Nanobody design against an AraC/XylS-type helix-turn-helix protein

The target is an HTH araC/xylS-type domain-containing protein from Marinobacter sp. C1S70, possibly a single domain of it.

Target sequence: MPLKGSPAPKSEANLEFLVARTRCHRKPGNLEADETAMQVRELIMSQPGRPCNTENIARRLDISPRTLRQHLASAGTSFRELRNEIRESFATLYLKDTNVPLESISEKLGFSDQAGFTKAYRSWTGTTPGDVRRQARSKK

Starting nanobody, numbered sequentially along the chain: QVQLQESGGGLVQAGGSLRLSCAVSGITLSNAVLYWYRQAPGKQRELVAIIFFDDDTFYADSAKGRFTISRDNTKNTVYLQMDNLKPEDTAVYYCNAYYPIPHYWGQGTQVTVSS

Computed backbone of the complex, before any changes:
């Protein structure tokens, strides 16, 4: 048994953020919609670099694209918002925890080029991938 | 509910090998990003290796070429094969899983490499 284990250094902040988002959108009659959003997140996460659209996801869930959009809207989100959330999360992991080149991260997350990735990342986070990586390394 | 349990540590001579295992329960590994970290006495915890949901891998410079991270999703287990061990590799080794909710940590397993 280890003498010193630390709590997960990043997990509390991430958990609180996720819990707060869930609590803000919880509605008594929307359990099916919330389950659909969870299923969509899992499908996106299993293939983050594969082209995903509502038609593909809807087929995998055996529902119509219209029903999928309605369920996500009822859960307070959209396919685009869920995909961007997941792309941002994995981009940040690659940037902070690895030396994978930006072009490779872009490809792994399904962007056509690095410029598109950089623009999207800036719109999501307010900063650039290069600055995030530089900041993560300077904390050492 | 979620538990990570490391095993396979111990005492080994320099140049030797060990295989660490991390048994995971409460989540399905196929969508997780899995990490090995280590912490030597008096030092900060440092990253050793990552395996992503698509089996892409990343290694810290100190581990590259000597350590191999892998997983068996049917056994819900992640592994760290450590070859050509050095005294500098002496540390408590921890596994960690990210399943876009919080990171989950194991309790650690001691690896001691004697000269």
């Amino acid at each position: 048994m280890p003498l010193k284990g630390s709590p997960a250094p990043k997990s509390e902040a991430n958990l609180e953020f996720l819990v707060a988002r869930t609590r803000c959108h919880r509605k008594p009659g929307n359990l099916e919609a919330d389950e659909t959003a969870m299923q969509v997140r899992e499908l996106i996460m299993s293939q983050p670099g594969r082209p995903c659209n509502t038609e593909n996801i809807a087929r995998r869930l055996d529902i119509s694209p219209r029903t999928l959009r309605q369920h996500l809207a009822s859960a307070g989100t959209s396919f685009r918002e869920l995909r961007n959330e997941i792309r941002e999360s994995f981009a940040t992991l690659y940037l902070k925890d690895t030396n994978v080149p930006l072009e490779s991260i872009s490809e792994k997350l399904g962007f056509s080029d690095q410029a598109g990735f950089t623009k999207a990342y800036r719109s999501w986070t307010g900063t650039t991938p290069g600055d995030v990586r530089r900041q993560a390394r300077s904390k050492k | 509910q979620v538990q990570l349990q490391e095993s396979g540590g111990g005492l080994v001579q320099a140049g030797g090998s060990l295989r660490l295992s991390c048994a995971v329960s409460g989540i399905t590994l196929s969508n997780a990003v899995l990490y090995w970290y280590r912490q030597a006495p008096g030092k900060q915890r440092e990253l050793v290796a990552i395996i992503f949901f698509d089996d892409d891998t990343f290694y810290a410079d100190s581990a590259k070429g000597r350590f191999t991270i892998s997983r068996d999703n049917t056994k819900n287990t992640v592994y760290l094969q450590m070859d050509n061990l050095k005294p500098e590799d002496t540390a408590v080794y921890y596994c960690n899983a990210y399943y876009p909710i919080p990171h989950y940590w194991g309790q650690g397993t001691q690896v001691t490499v004697s000269s």

All structures here are computed, and every statement about binding is a prediction drawn from them, not a measurement.

Mutant 1. Y35H+I50V+F58E reduces predicted binding relative to the starting nanobody, which remains the template for further replacements. In the template, Y35 in CDR1 hydrogen-bonds to target D97, I50 in CDR2 lies against the same aspartate, and F58 in CDR2 covers target T98 and N99. The mutant cannot be placed reliably on the target. Shorter side chains and a new negative charge near D97 are plausible causes, but their effects cannot be separated.

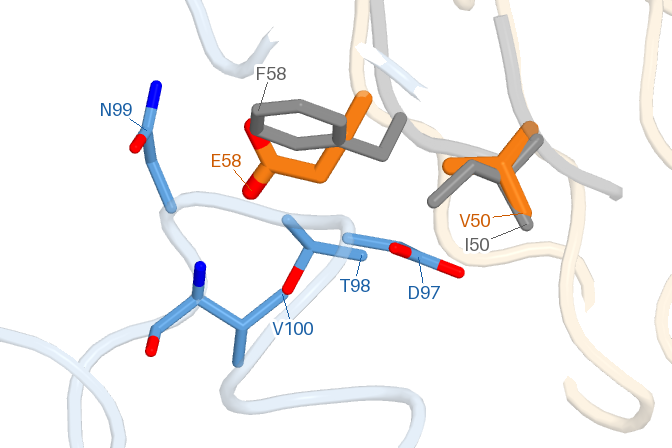
F58E and I50V near target D97, T98, N99 and V100, with old side chains in gray, new ones in orange and target residues in blue. Only one of the repeated predictions is pictured each time, with dashes for its possible hydrogen bonds; some don't hold up in repeat predictions, and the text doesn't count them.

Mutant 2. Y98F, in CDR3, is predicted to be deleterious and is dropped. The template's Y98 rests against target F90 and L93, a hydrophobic surface that ought to suit phenylalanine, yet the mutant has no dependable binding mode. The result suggests that the hydroxyl matters, although the starting contacts do not show why.

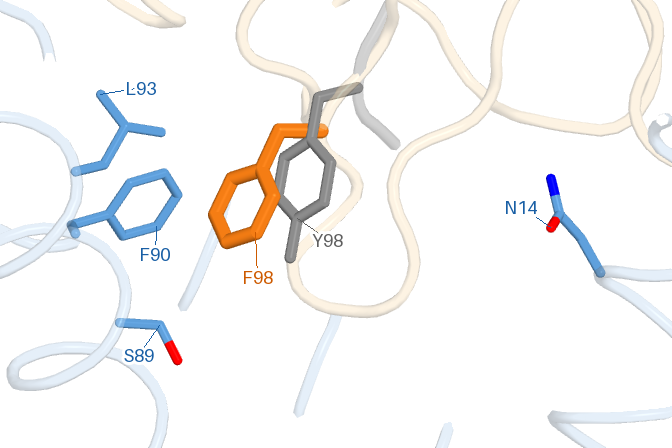
Y98F with target N14, S89, F90 and L93.

Mutant 3. With F52Y+F58W+P100G, predicted affinity decreases, and the template stands. F52 in CDR2 normally contacts target Y94 and T98, F58 meets T98 and N99, and P100 in CDR3 sits against target M45. The mutant's position on the target is too uncertain to assign new contacts. Larger rings may crowd the site, or glycine may loosen CDR3.

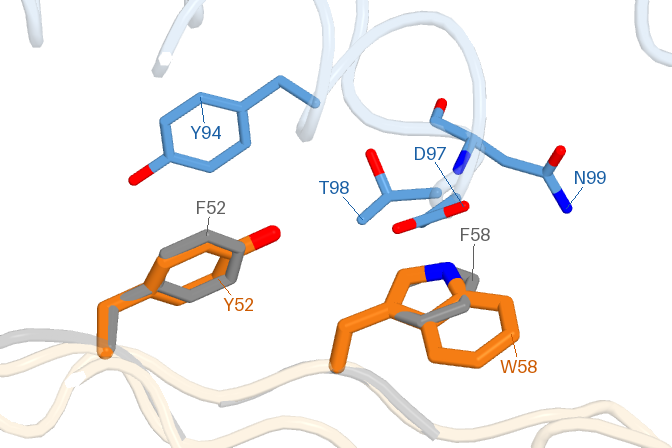
F58W and F52Y, overlaid on the template's pose, with target Y94, D97, T98 and N99.

Mutant 4. F53P+D54P+I101R greatly improves predicted binding and becomes the template. In CDR2, F53 lay against target P48 and F90, whereas P53 meets S46 and F90; P54 grazes S46, where D54 had no stable partner. In CDR3, I101 only brushed target L15, while R101 hydrogen-bonds to S89. The nanobody repositions, bringing V33 and F52 onto target L93 and F58 onto Y94, and giving up the contacts of F58 with N99 and framework W105 with target A8. The prolines may stiffen CDR2 in a useful shape, but this mutant alone cannot apportion the gain.

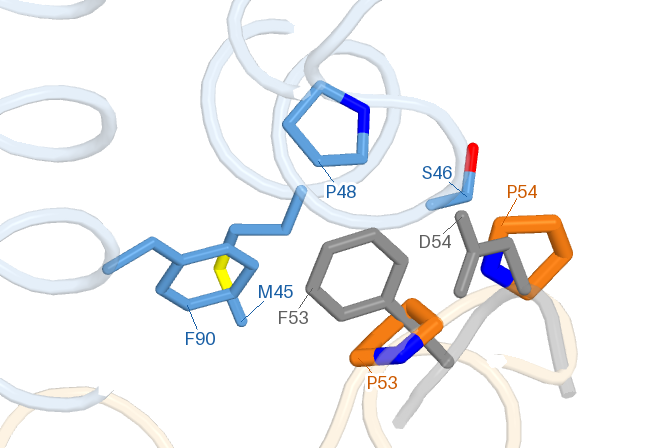
F53P and D54P with target M45, S46, P48 and F90.

Mutant 5. Y99F leaves predicted binding essentially unchanged and is not adopted. This CDR3 residue keeps its ring against target M45 but loses its hydrogen bond to E42. As the pose adjusts, N31 in CDR1 leaves target S46, and R101 no longer bonds to S89. Neither hydrogen bond appears essential in this template.

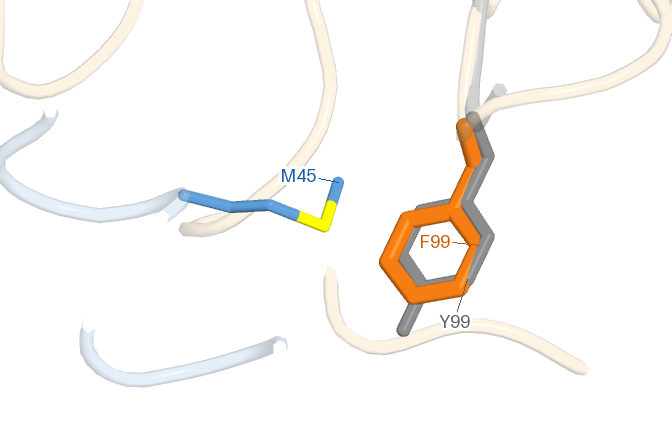
Y99F beside target M45, with the template superposed on the new pose.

Mutant 6. Predicted affinity decreases with F52I, so F52 stays. The phenylalanine spans target L93, Y94 and T98; isoleucine keeps Y94 and reaches F90 instead of the other two. The nanobody shifts, and although framework L47 arrives at target D97, Y35 fits less closely there and both N31 and Y99 leave target M45. A broad, flat ring probably seats the binder in a way that a branched aliphatic side chain cannot.

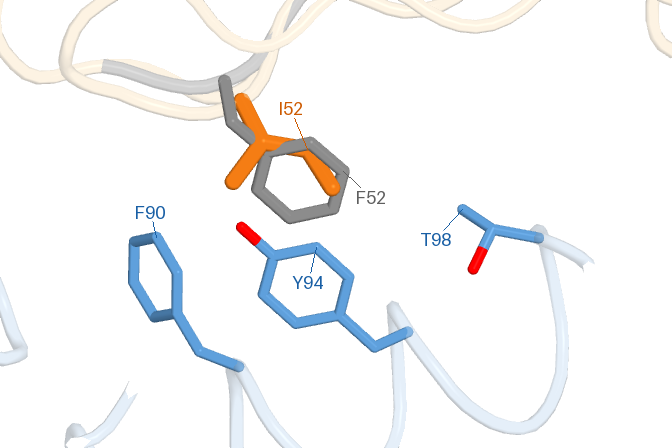
F52I with target F90, Y94 and T98, the template superposed on the new pose.

Mutant 7. I50L is predicted to be neutral, and I50 is retained. Leucine preserves the contact with target D97 and extends to T98, while the binder's F52 loses its own contact with T98. One residue seems simply to take over from the other.

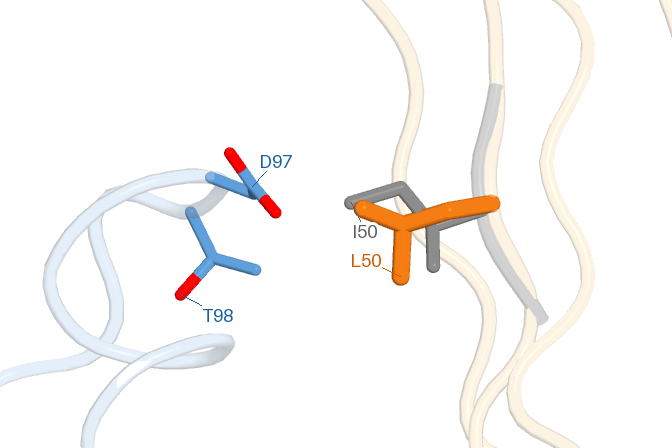
I50L with target D97 and T98, the template superposed on the new pose.

Mutant 8. F58H improves predicted binding and is carried forward. F58 touched target Y94, T98 and V100, but histidine touches only T98, and a shift in pose also takes N31 off target S46. The contacts therefore do not explain the gain. A smaller side chain may be easier to accommodate beside this target loop.

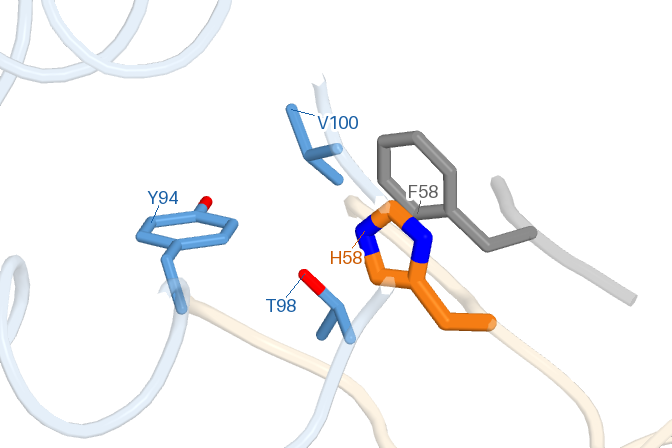
F58H with target Y94, T98 and V100.

Mutant 9. With H58I, predicted binding is about the same, and the template keeps H58. The pose moves, and isoleucine adds target Y94 and V100 to the T98 contact, recovering the partners that phenylalanine had. Since a polar ring and an aliphatic side chain fare alike, moderate size may matter more here than polarity or extent of contact.

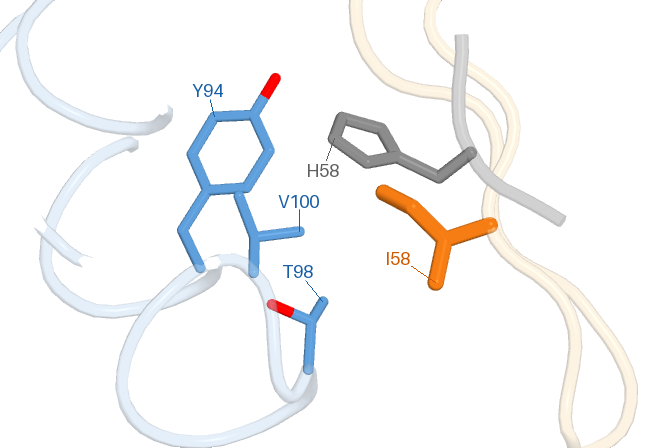
H58I with target Y94, T98 and V100.

Mutant 10. P54D, a return to the starting residue, is predicted to be strongly deleterious and is discarded. P54 only skims target S46, and D54 only skims Y94. The wider pose changes, however: P53 leaves S46 and D56 in CDR2 loses its close fit against target K108, while N31 gains S46 and F52 gains F90. This isolates P54 as important, probably because it shapes the loop and positions its neighbors, though an unwelcome negative charge could also contribute.

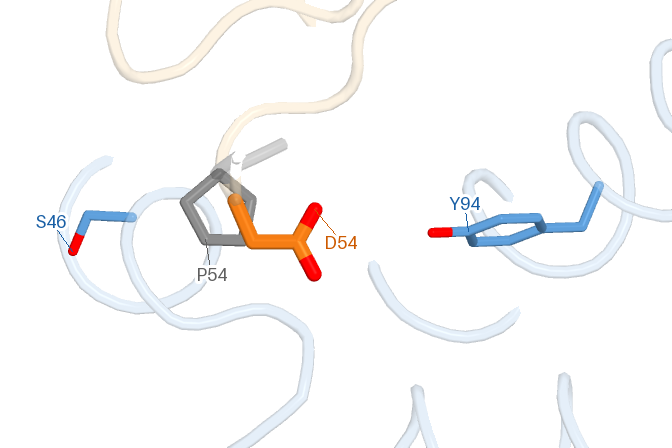
P54D with target S46 and Y94.

Mutant 11. Y104H makes no appreciable difference to predicted affinity and is set aside. Neither residue at this CDR3 position holds a lasting contact with the target, which fits the neutral result despite some movement of the pose.

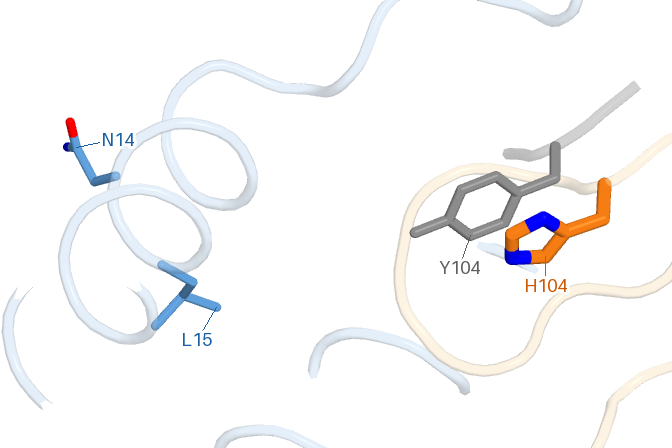
Y104H with target N14 and L15.

Mutant 12. P102I is also predicted to be neutral, leaving the template as it is. Neither proline nor isoleucine engages the target from this part of CDR3. In the shifted pose, Y99 settles against target E42 while N31 leaves M45. Unlike position 54, this one does not seem to need proline.

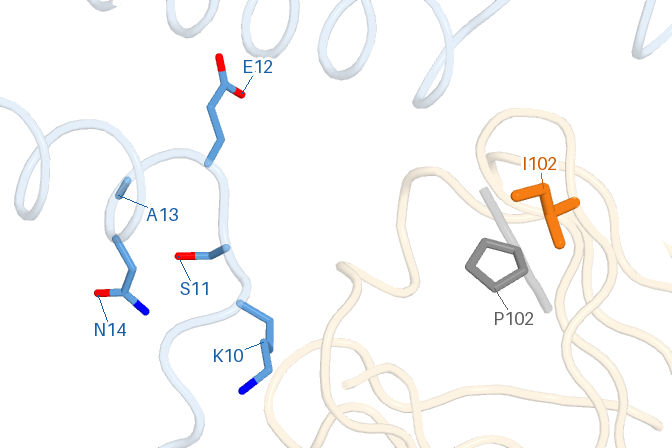
P102I with target K10, S11, E12, A13 and N14.

Mutant 13. Predicted affinity decreases sharply with D56Q, and D56 is kept. The aspartate lies against target K108, forms a salt bridge with it and hydrogen-bonds to Y94. Glutamine manages only a hydrogen bond to K108, and the pose shifts. A short, negatively charged side chain appears well suited to linking the lysine and the tyrosine, and a longer, neutral amide is a poor substitute.

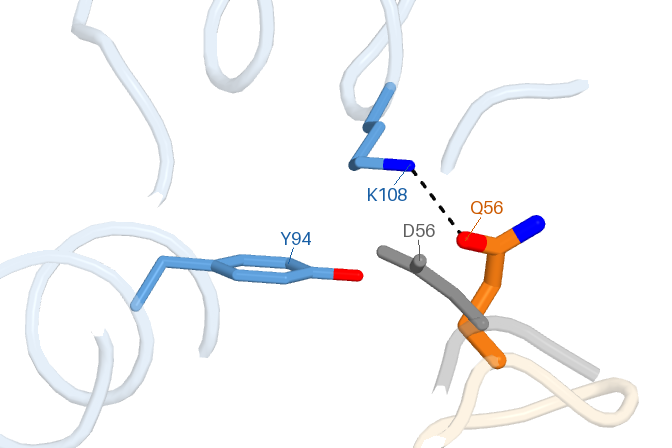
D56Q with target Y94 and K108.

Mutant 14. A32S+P102R is predicted to be beneficial and becomes the template. Neither position 32 in CDR1 nor position 102 in CDR3 has a steady target partner before or after. The nanobody does reseat, so that Y98 gains a hydrogen bond to target S89 and contact with F90, and N31 returns to target S46. The benefit is probably indirect, through loop conformation or overall charge, and cannot be assigned to either replacement alone.

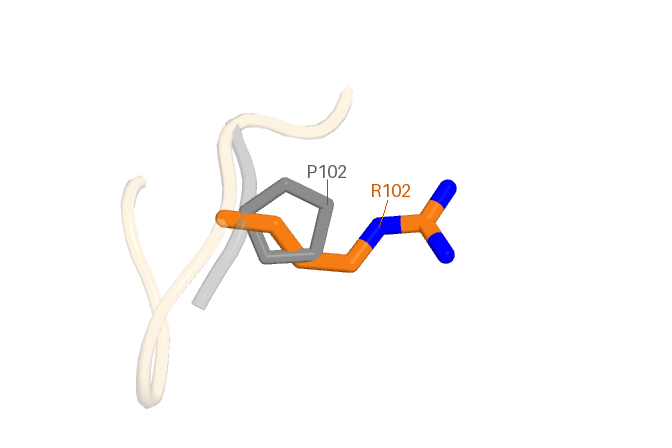
P102R, with the template superposed on the new pose and no target residue near enough to draw.

Mutant 15. Predicted binding is effectively unchanged by T57R, which is not taken up. Although it lies between the interface residues D56 and H58 in CDR2, position 57 has no stable target contact as either threonine or arginine. A shift in pose brings H58 against target V100 without evident benefit.

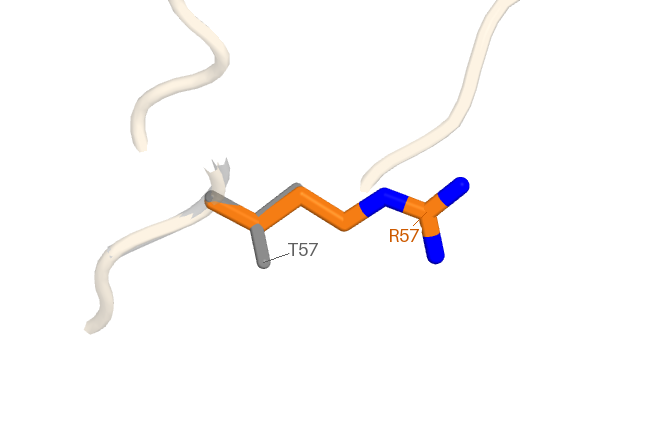
T57R, with the template superposed on the new pose and no target residue near enough to draw.

Mutant 16. I27M+Y99S reduces predicted binding, so the template is retained. Position 27 in CDR1 stays out of contact. Y99 lay against target E42 and hydrogen-bonded to it, whereas serine has no steady partner. The pose changes and Y98 leaves target F90, although R101 also moves away from the like-charged target R41. Given that Y99F was tolerated, loss of the ring is the likelier cause, but I27M may contribute.

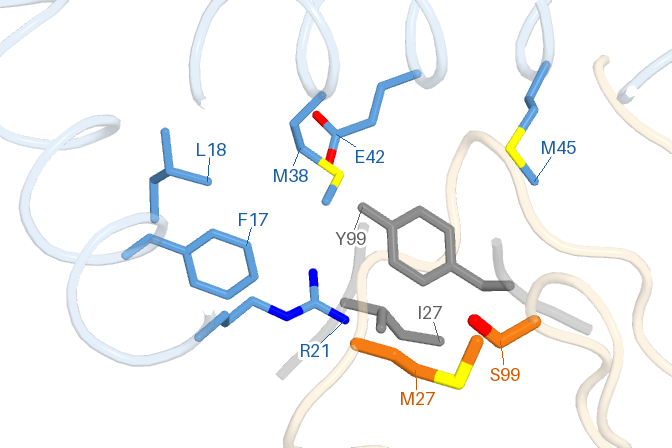
Y99S and I27M with target F17, L18, R21, M38, E42 and M45.

Mutant 17. I27V+Y35F+Y98N is predicted to be highly deleterious and is rejected. Position 27 again makes no lasting contact. F35 lacks the hydroxyl for bonding to target D97 and lies against L93 instead. N98 keeps only L93, losing the tyrosine's contact with F90 and its hydrogen bond to S89. R101 again parts from target R41 as the pose shifts, but that relief does not compensate. Losing both tyrosines probably explains the drop, in unknown shares.

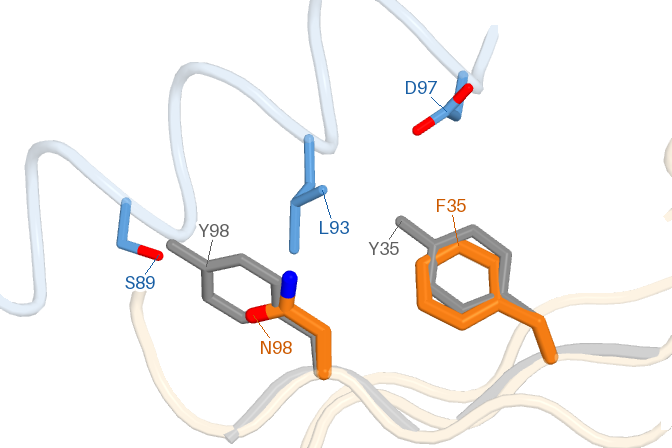
Y98N and Y35F with target S89, L93 and D97, the template superposed on the new pose.

The best design is mutant 14, which differs from the start by A32S+F53P+D54P+F58H+I101R+P102R. Its predicted binding is greatly improved over the starting nanobody, and its interface is modeled with confidence.

Final sequence: QVQLQESGGGLVQAGGSLRLSCAVSGITLSNSVLYWYRQAPGKQRELVAIIFPPDDTHYADSAKGRFTISRDNTKNTVYLQMDNLKPEDTAVYYCNAYYPRRHYWGQGTQVTVSS

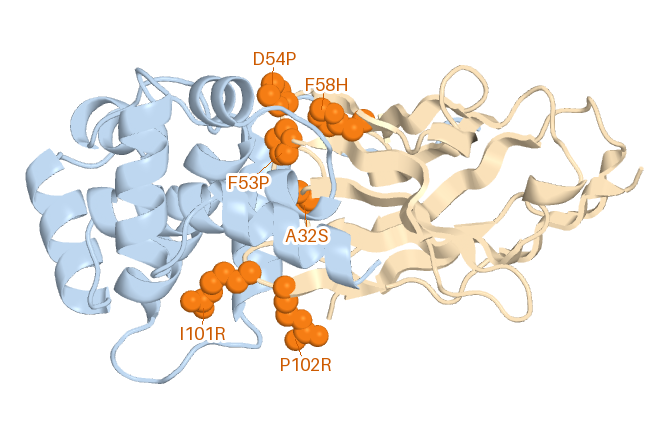
The final complex, with the target in pale blue, the nanobody in pale orange and side chains that differ from the start as orange spheres.

The predictions favor a binder that covers the helical hydrophobic patch of target F90, L93 and Y94 and satisfies the polar residues around it. Binder V33, F52, P53 and Y98 provide the cover, with phenylalanine preferred to isoleucine at 52 and tyrosine to phenylalanine at 98, where it also bonds to target S89. The clearest single preferences are aspartate at 56, paired with target K108 and Y94, and proline at 54, which probably supports the shape of CDR2.

Target D97 takes a hydrogen bond from Y35 and is flanked by L47 and I50; leucine also serves at 50. Both mutants that replace Y35 fare worse, although neither tests it alone. Beside target T98, position 58 favors histidine or isoleucine over phenylalanine. The target helix running from M38 to S46 is met by binder N31, P100 and an aromatic residue at 99. R101 forms a salt bridge with target E85, though it also sits close to the positive charge of R41.

The predictions argue against neutralizing D56, restoring aspartate at 54, and removing the rings at 52, 98 or 99, though the last two were removed only alongside other replacements. Positions 57, 102 and 104 lie off the interface and tolerate the replacements tried. Added contacts alone are a poor guide on this target, where predicted binding can improve through changes that seem mainly to alter how the loops sit.